User: What surface of the target, the STAS domain of Bacillus subtilis RsbRA, does this antibody Fv cover?

Target: SAPLIPVFENITVMPLVGTIDTERAKRIMENLLNGVVKHRSQVVLIDITGVPVVDTMVAHHIIQASEAVRLVGAKCLLAGIRPEIAQTIVNLGIDLSQVITKNTLQKGIQTALEMT

Starting Fv: VH: QVQLVQSGAEVKKPGASVKVSCKASGYTDIFEFVHWVRQAPGQGLEWMGRIFLKDGYTKYAPRLQDRVTMTRDTSTSTVYMELSSLRSEDTAVYYCARVDDDGNQYWGQGTTVTVSS VL: DVVMTQSPLSLPVTLGQPASISCKSSQSLLIPFNLQLLNWFQQRPGQSPRRLIYEGSKLASGVPDRFSGSGSGTDFTLKISRVEAEDVGVYYCMQILYTPRTFGQGTRLEIK

Model: The light chain (LC) covers a hydrophobic patch around V7, F8 and I109, the heavy chain (HC) meets V99 to N103 and M115, and both reach E114. Residues without a chain label are the target's, and numbering is sequential along each chain. All structures and binding outcomes here are computational estimates, not measurements.

User: HC Y57 in CDR-H2 rests on M115, while HC D101 in CDR-H3 salt-bridges K102 and hydrogen-bonds N103. Is predicted binding gained or reduced with HC Y57N plus HC D101H?

Model: Neither; it's about unchanged, so the start remains the parent, the design each variant builds on. Asparagine only grazes M115, and histidine's backbone bonds to K102. A new salt bridge from HC D55 to K75 may offset the losses.

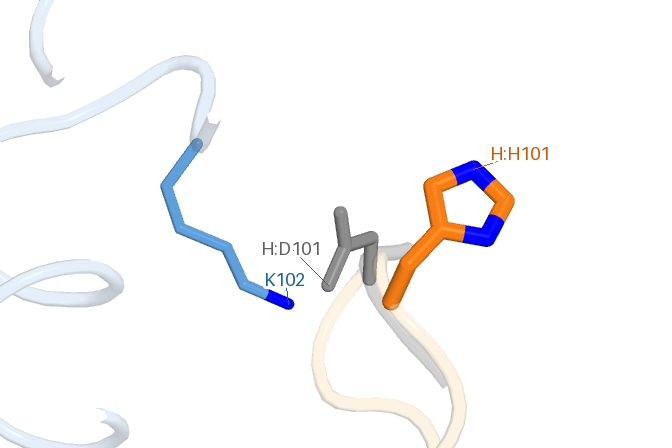
HC D101H beside K102, old binder overlaid on the new pose, with the old side chain gray, the new orange and target residues blue. Throughout, dashed lines are the polar contacts of just the one model drawn; the text follows the consensus of the predictions, so the two can differ.

User: LC E55 in CDR-L2 touches Q106 and hydrogen-bonds Q110. Would LC E55T be a step backward?

Model: No, the prediction is more like standing still. Threonine lies against Q110, but the pose changes, obscuring the hydrogen bond's worth.

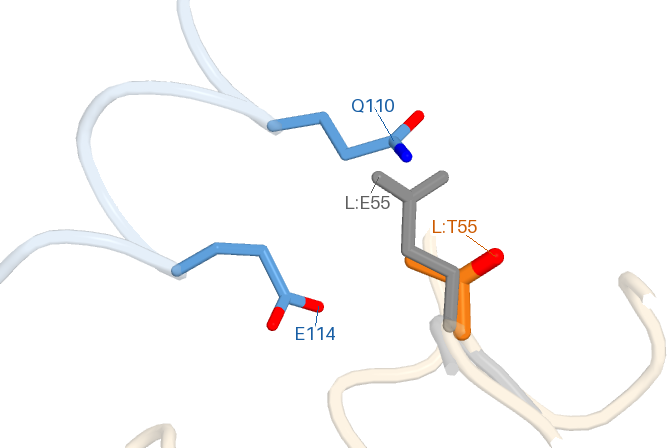
LC E55T with Q110 and E114, old binder overlaid on the new pose.

User: HC F31 in CDR-H1 contacts V99 and I100, and its backbone bonds to K102. Does HC F31M leave affinity intact?

Model: Yes, predicted affinity is intact. Methionine keeps the I100 contact and backbone bond, suggesting the ring is dispensable.

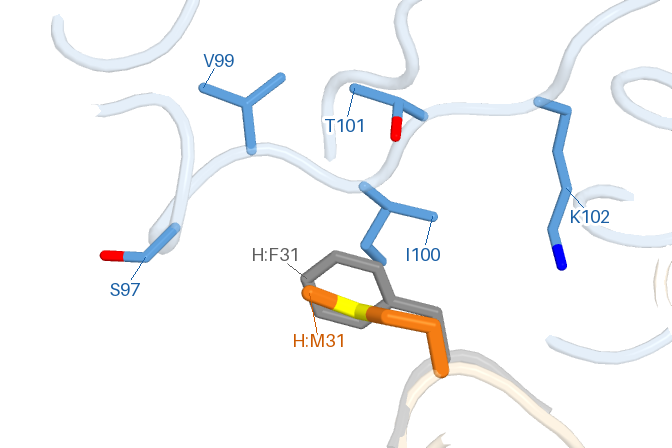
HC F31M with V99, I100 and K102.

User: HC K54 in CDR-H2 grazes Q98, and LC P32 in CDR-L1 sits against V7. Is binding gained or reduced with HC K54R plus LC P32R?

Model: Gained, as modelled, and this becomes the parent. HC R54 reaches I100, while LC R32 meets I5 and bonds to P6's backbone, although HC F31 loses its contacts. Arginine's reach probably helps, but this variant cannot separate the swaps.

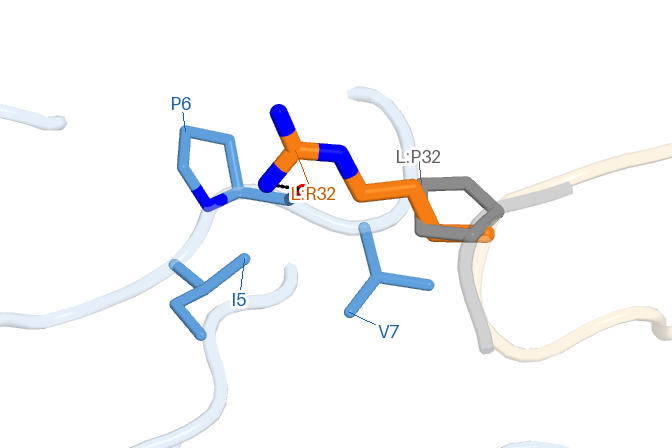
LC P32R with I5, P6 and V7.

User: LC R101 in CDR-L3 salt-bridges E114 and bonds to L113's backbone. Would LC R101D be a step backward?

Model: No, a slight predicted step forward, and it is carried on. Aspartate makes no lasting target contact, but HC F31 regains its contacts. Releasing the arginine's hold may let the heavy chain settle better.

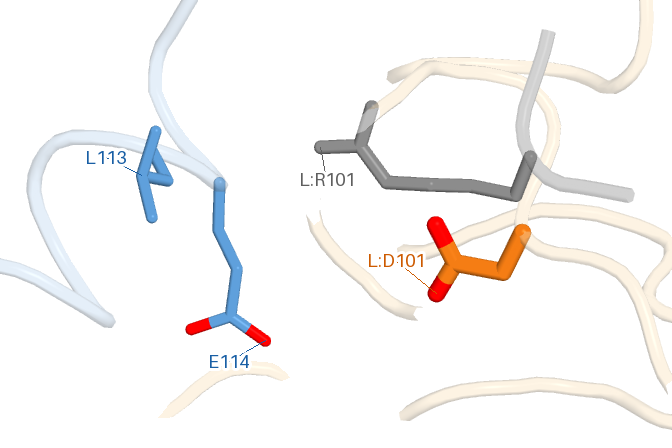
LC R101D with L113 and E114.

User: HC D102 in CDR-H3 brushes N103. Does HC D102S leave affinity intact?

Model: Yes, computed affinity holds, and the parent stays. Serine only skims K107, so this position seems peripheral.

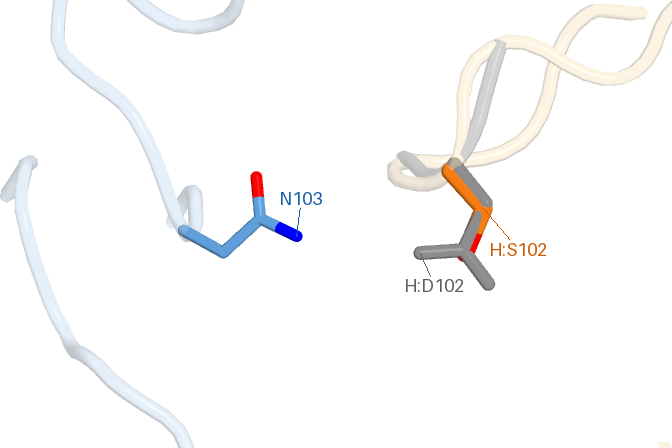
HC D102S with N103.

User: HC G103, next along that loop, hardly reaches K107. Is binding gained or reduced with HC G103N?

Model: Neither, by prediction. Asparagine brushes K107 and Q110, probably too lightly to matter.

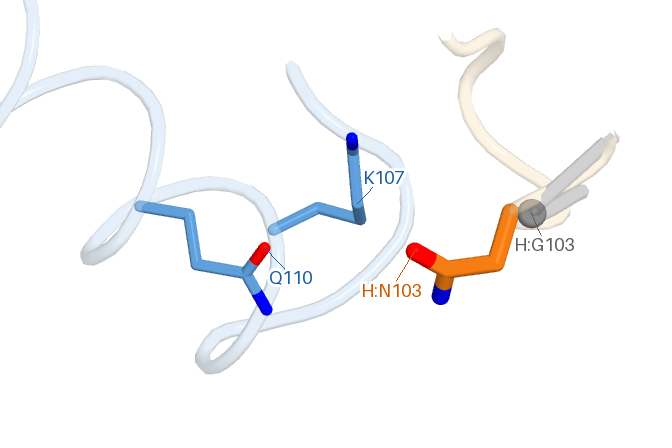
HC G103N with K107 and Q110.

User: HC K59 in CDR-H2 grazes T116. Would HC K59F set the binder back?

Model: Yes, predicted binding worsens slightly. Phenylalanine lies against M115 and T116, while HC Y57 loses its hold on M115 and HC D101 its salt bridge. The new ring may displace a more useful neighbour.

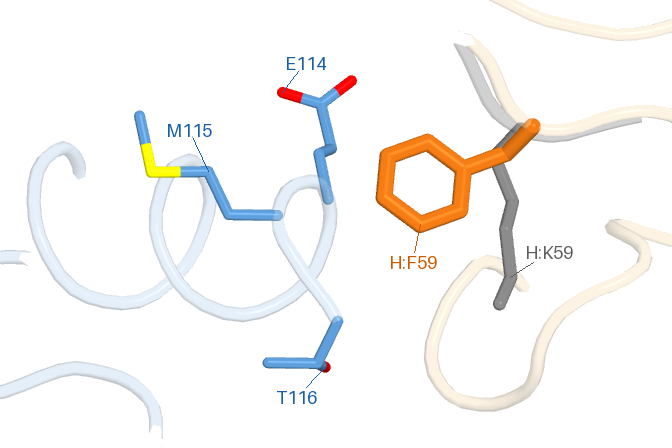
HC K59F with E114, M115 and T116.

User: HC E32 in CDR-H1 skims K102, as HC G103 does K107. Does affinity survive HC E32D plus HC G103D?

Model: Yes, expected affinity is about the same. The aspartates form salt bridges with their respective lysines, yet the parent stays. Such pairs may barely repay the cost of shedding water.

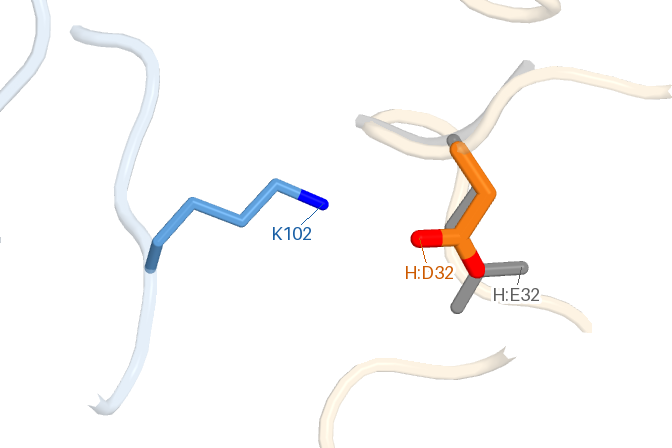
HC E32D with K102.

User: In this parent, HC Y57 both rests on M115 and hydrogen-bonds its backbone. Is binding gained or reduced with HC Y57L?

Model: Reduced, in the prediction. Leucine loses both interactions and merely grazes K75, and HC F31 loses its contacts. The missing hydroxyl may matter, since the tolerated asparagine swap came in a parent without that bond.

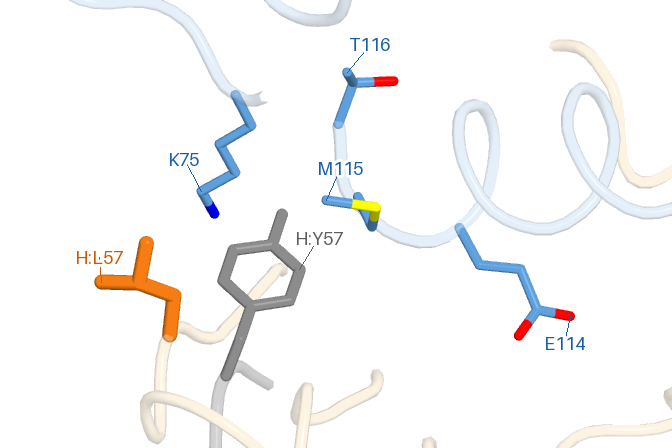
HC Y57L with K75 and M115.

User: Would HC Y57W, at that same M115 contact, be a step backward?

Model: Yes, modelled binding worsens slightly. Tryptophan covers M115 and T116 but lacks the backbone bond, and HC F31 again disengages. Aromatic packing seems to replace only part of tyrosine's contribution.

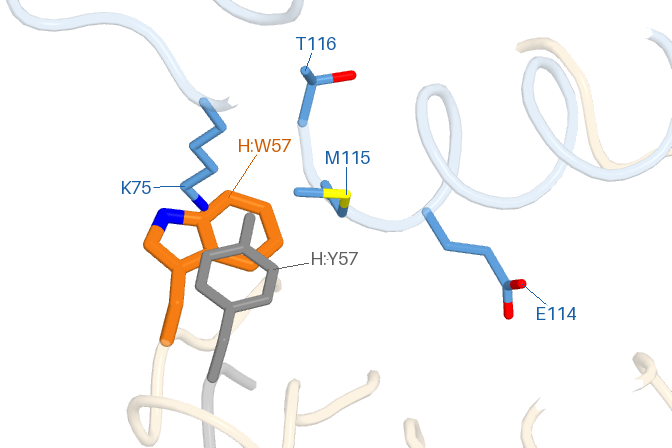
HC Y57W with M115 and T116.

User: HC D101 pairs with K102 and touches N103, while LC I31 in CDR-L1 contacts V7 and F8. Do HC D101S and LC I31S leave affinity intact?

Model: No, predicted affinity drops sharply. No reliable pose emerges, so there are no new contacts to interpret. Losing a charge pair and hydrophobic packing together may be too much, but neither swap can be singled out.

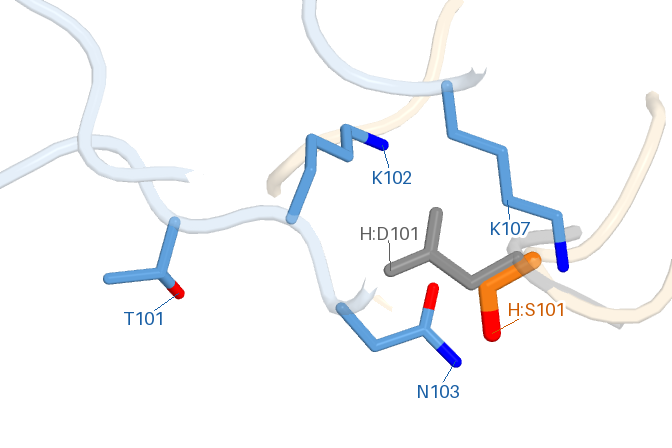
HC D101S with K102, N103 and K107.

User: HC E32 only skims K102, and LC D101 has no stable target partner. Is binding gained or reduced with HC E32Y plus LC D101K?

Model: Greatly reduced, as computed. Tyrosine finds no lasting contact. Lysine salt-bridges E114, as does HC R50, while HC H35 loses its bond to E114 and HC F31 its bond to K102. A positive charge at LC 101 may disturb the heavy chain's fit, consistent with the arginine result, though the tyrosine could also be responsible.

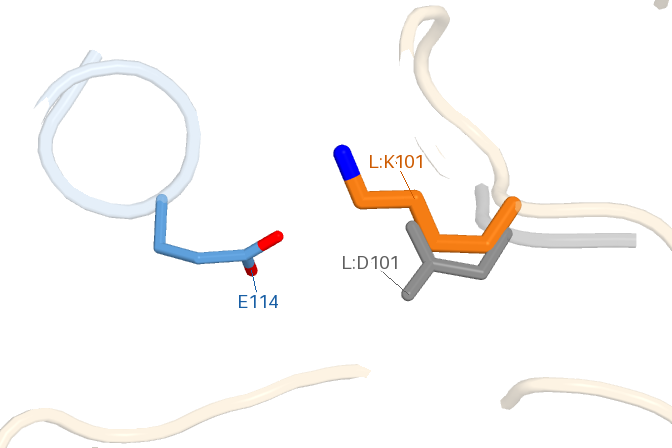
LC D101K with E114.

User: HC F31 contacts V99, I100 and K102, and LC E55 bonds to Q110. Would HC F31T plus LC E55Q be a step backward?

Model: No, predicted binding stands about still. Threonine keeps I100 and the backbone bond and adds a hydrogen bond to K102, while glutamine only brushes Q106 and Q110. A gain and a loss may cancel.

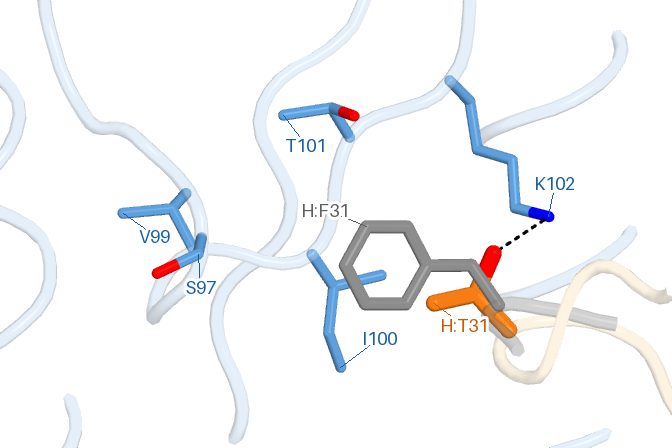
HC F31T with V99, I100 and K102.

User: HC F33 in CDR-H1 lies against E114 and M115, and HC D101 holds K102 and N103. Do HC F33H and HC D101Y preserve affinity?

Model: No, modelled affinity falls steeply. In a different pose, histidine meets Q42, M115 and T116, and tyrosine meets K75, I100 and M115. Together the swaps probably remove support for the parent's orientation.

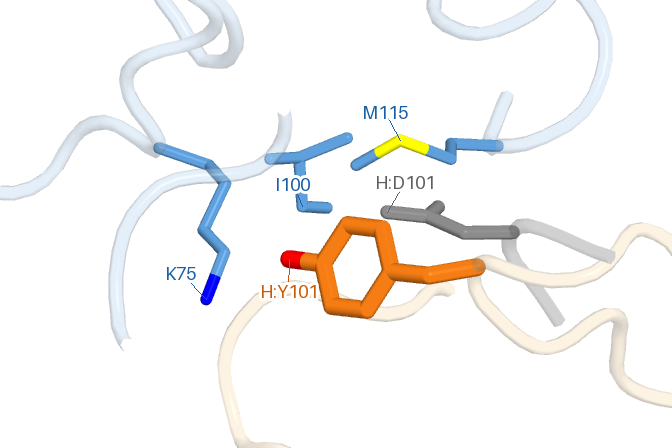
HC D101Y with K75, I100 and M115, old binder overlaid on the new pose.

User: LC R32 now spans I5 and V7. Is binding gained or reduced with LC R32L?

Model: Predicted binding is reduced. Leucine keeps only V7, and LC F33 also loses I5. Reach along this strand appears more useful than hydrophobicity alone.

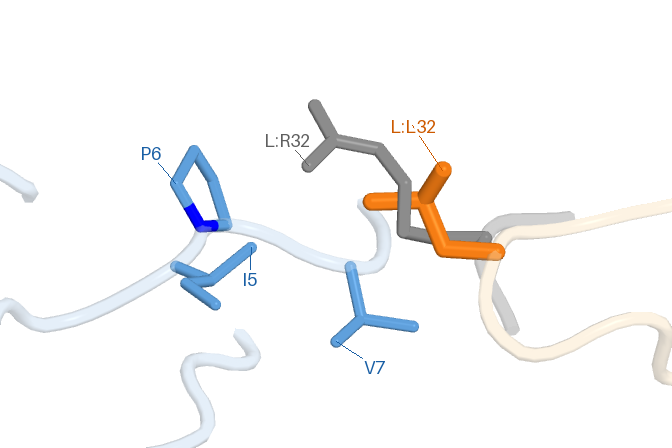
LC R32L with I5, P6 and V7.

User: HC F31 still rests on V99 and I100, its backbone bonded to K102. Would HC F31N be a step backward?

Model: No, a predicted step forward, making this the parent. Asparagine keeps I100 and the K102 bond, while HC R54 gains a hydrogen bond to V99's backbone. The smaller polar residue may make room for that arginine, though contacts don't fully explain why the threonine variant showed no gain.

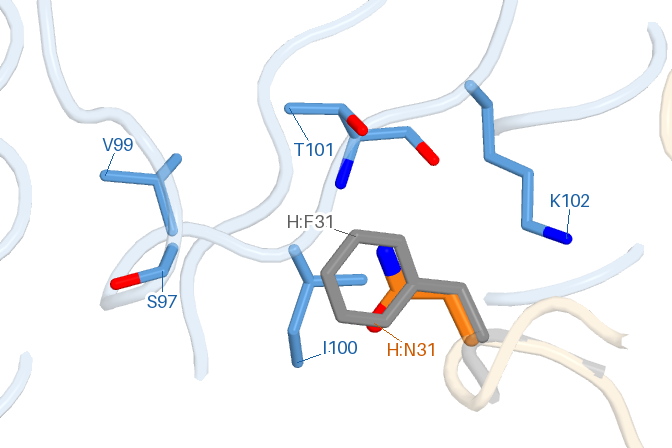
HC F31N with V99, I100 and K102.

User: Which design is best overall?

Model: The one combining HC F31N, HC K54R, LC P32R and LC R101D, which is predicted to bind far better than the start.

Its sequence: VH: QVQLVQSGAEVKKPGASVKVSCKASGYTDINEFVHWVRQAPGQGLEWMGRIFLRDGYTKYAPRLQDRVTMTRDTSTSTVYMELSSLRSEDTAVYYCARVDDDGNQYWGQGTTVTVSS VL: DVVMTQSPLSLPVTLGQPASISCKSSQSLLIRFNLQLLNWFQQRPGQSPRRLIYEGSKLASGVPDRFSGSGSGTDFTLKISRVEAEDVGVYYCMQILYTPDTFGQGTRLEIK

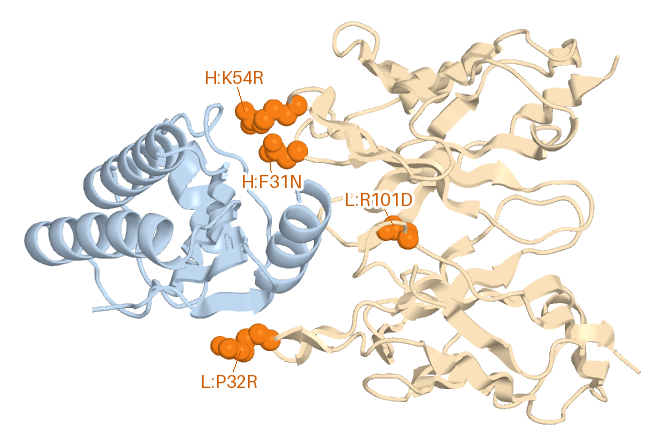
The whole final complex, target pale blue and binder pale orange, with side chains that differ from the start as orange spheres.

User: What does this target want from a binder?

Model: The predictions favor hydrophobic side chains at LC I31, LC F33, LC L35, LC L37, LC L97 and LC Y98 over the patch around V7, F8, I109 and L113, with a long arginine at LC 32 alongside.

Around E114 and M115, they favor aromatic packing from HC F33, HC F52 and HC Y57, plus hydrogen bonds from HC H35, HC R50 and that tyrosine. Along S97 to N103, they favor polar residues that can bond to the loop: HC N31, HC R54 and HC D101. Several of these positions are never varied, so their roles rest on modelled contacts alone.

They argue against leucine or tryptophan at HC 57, phenylalanine at HC 59, leucine at LC 32 and probably a positive charge at LC 101. Changing HC D101 together with LC I31 or HC F33 looks especially costly, and extra salt bridges are no guarantee of better predicted binding.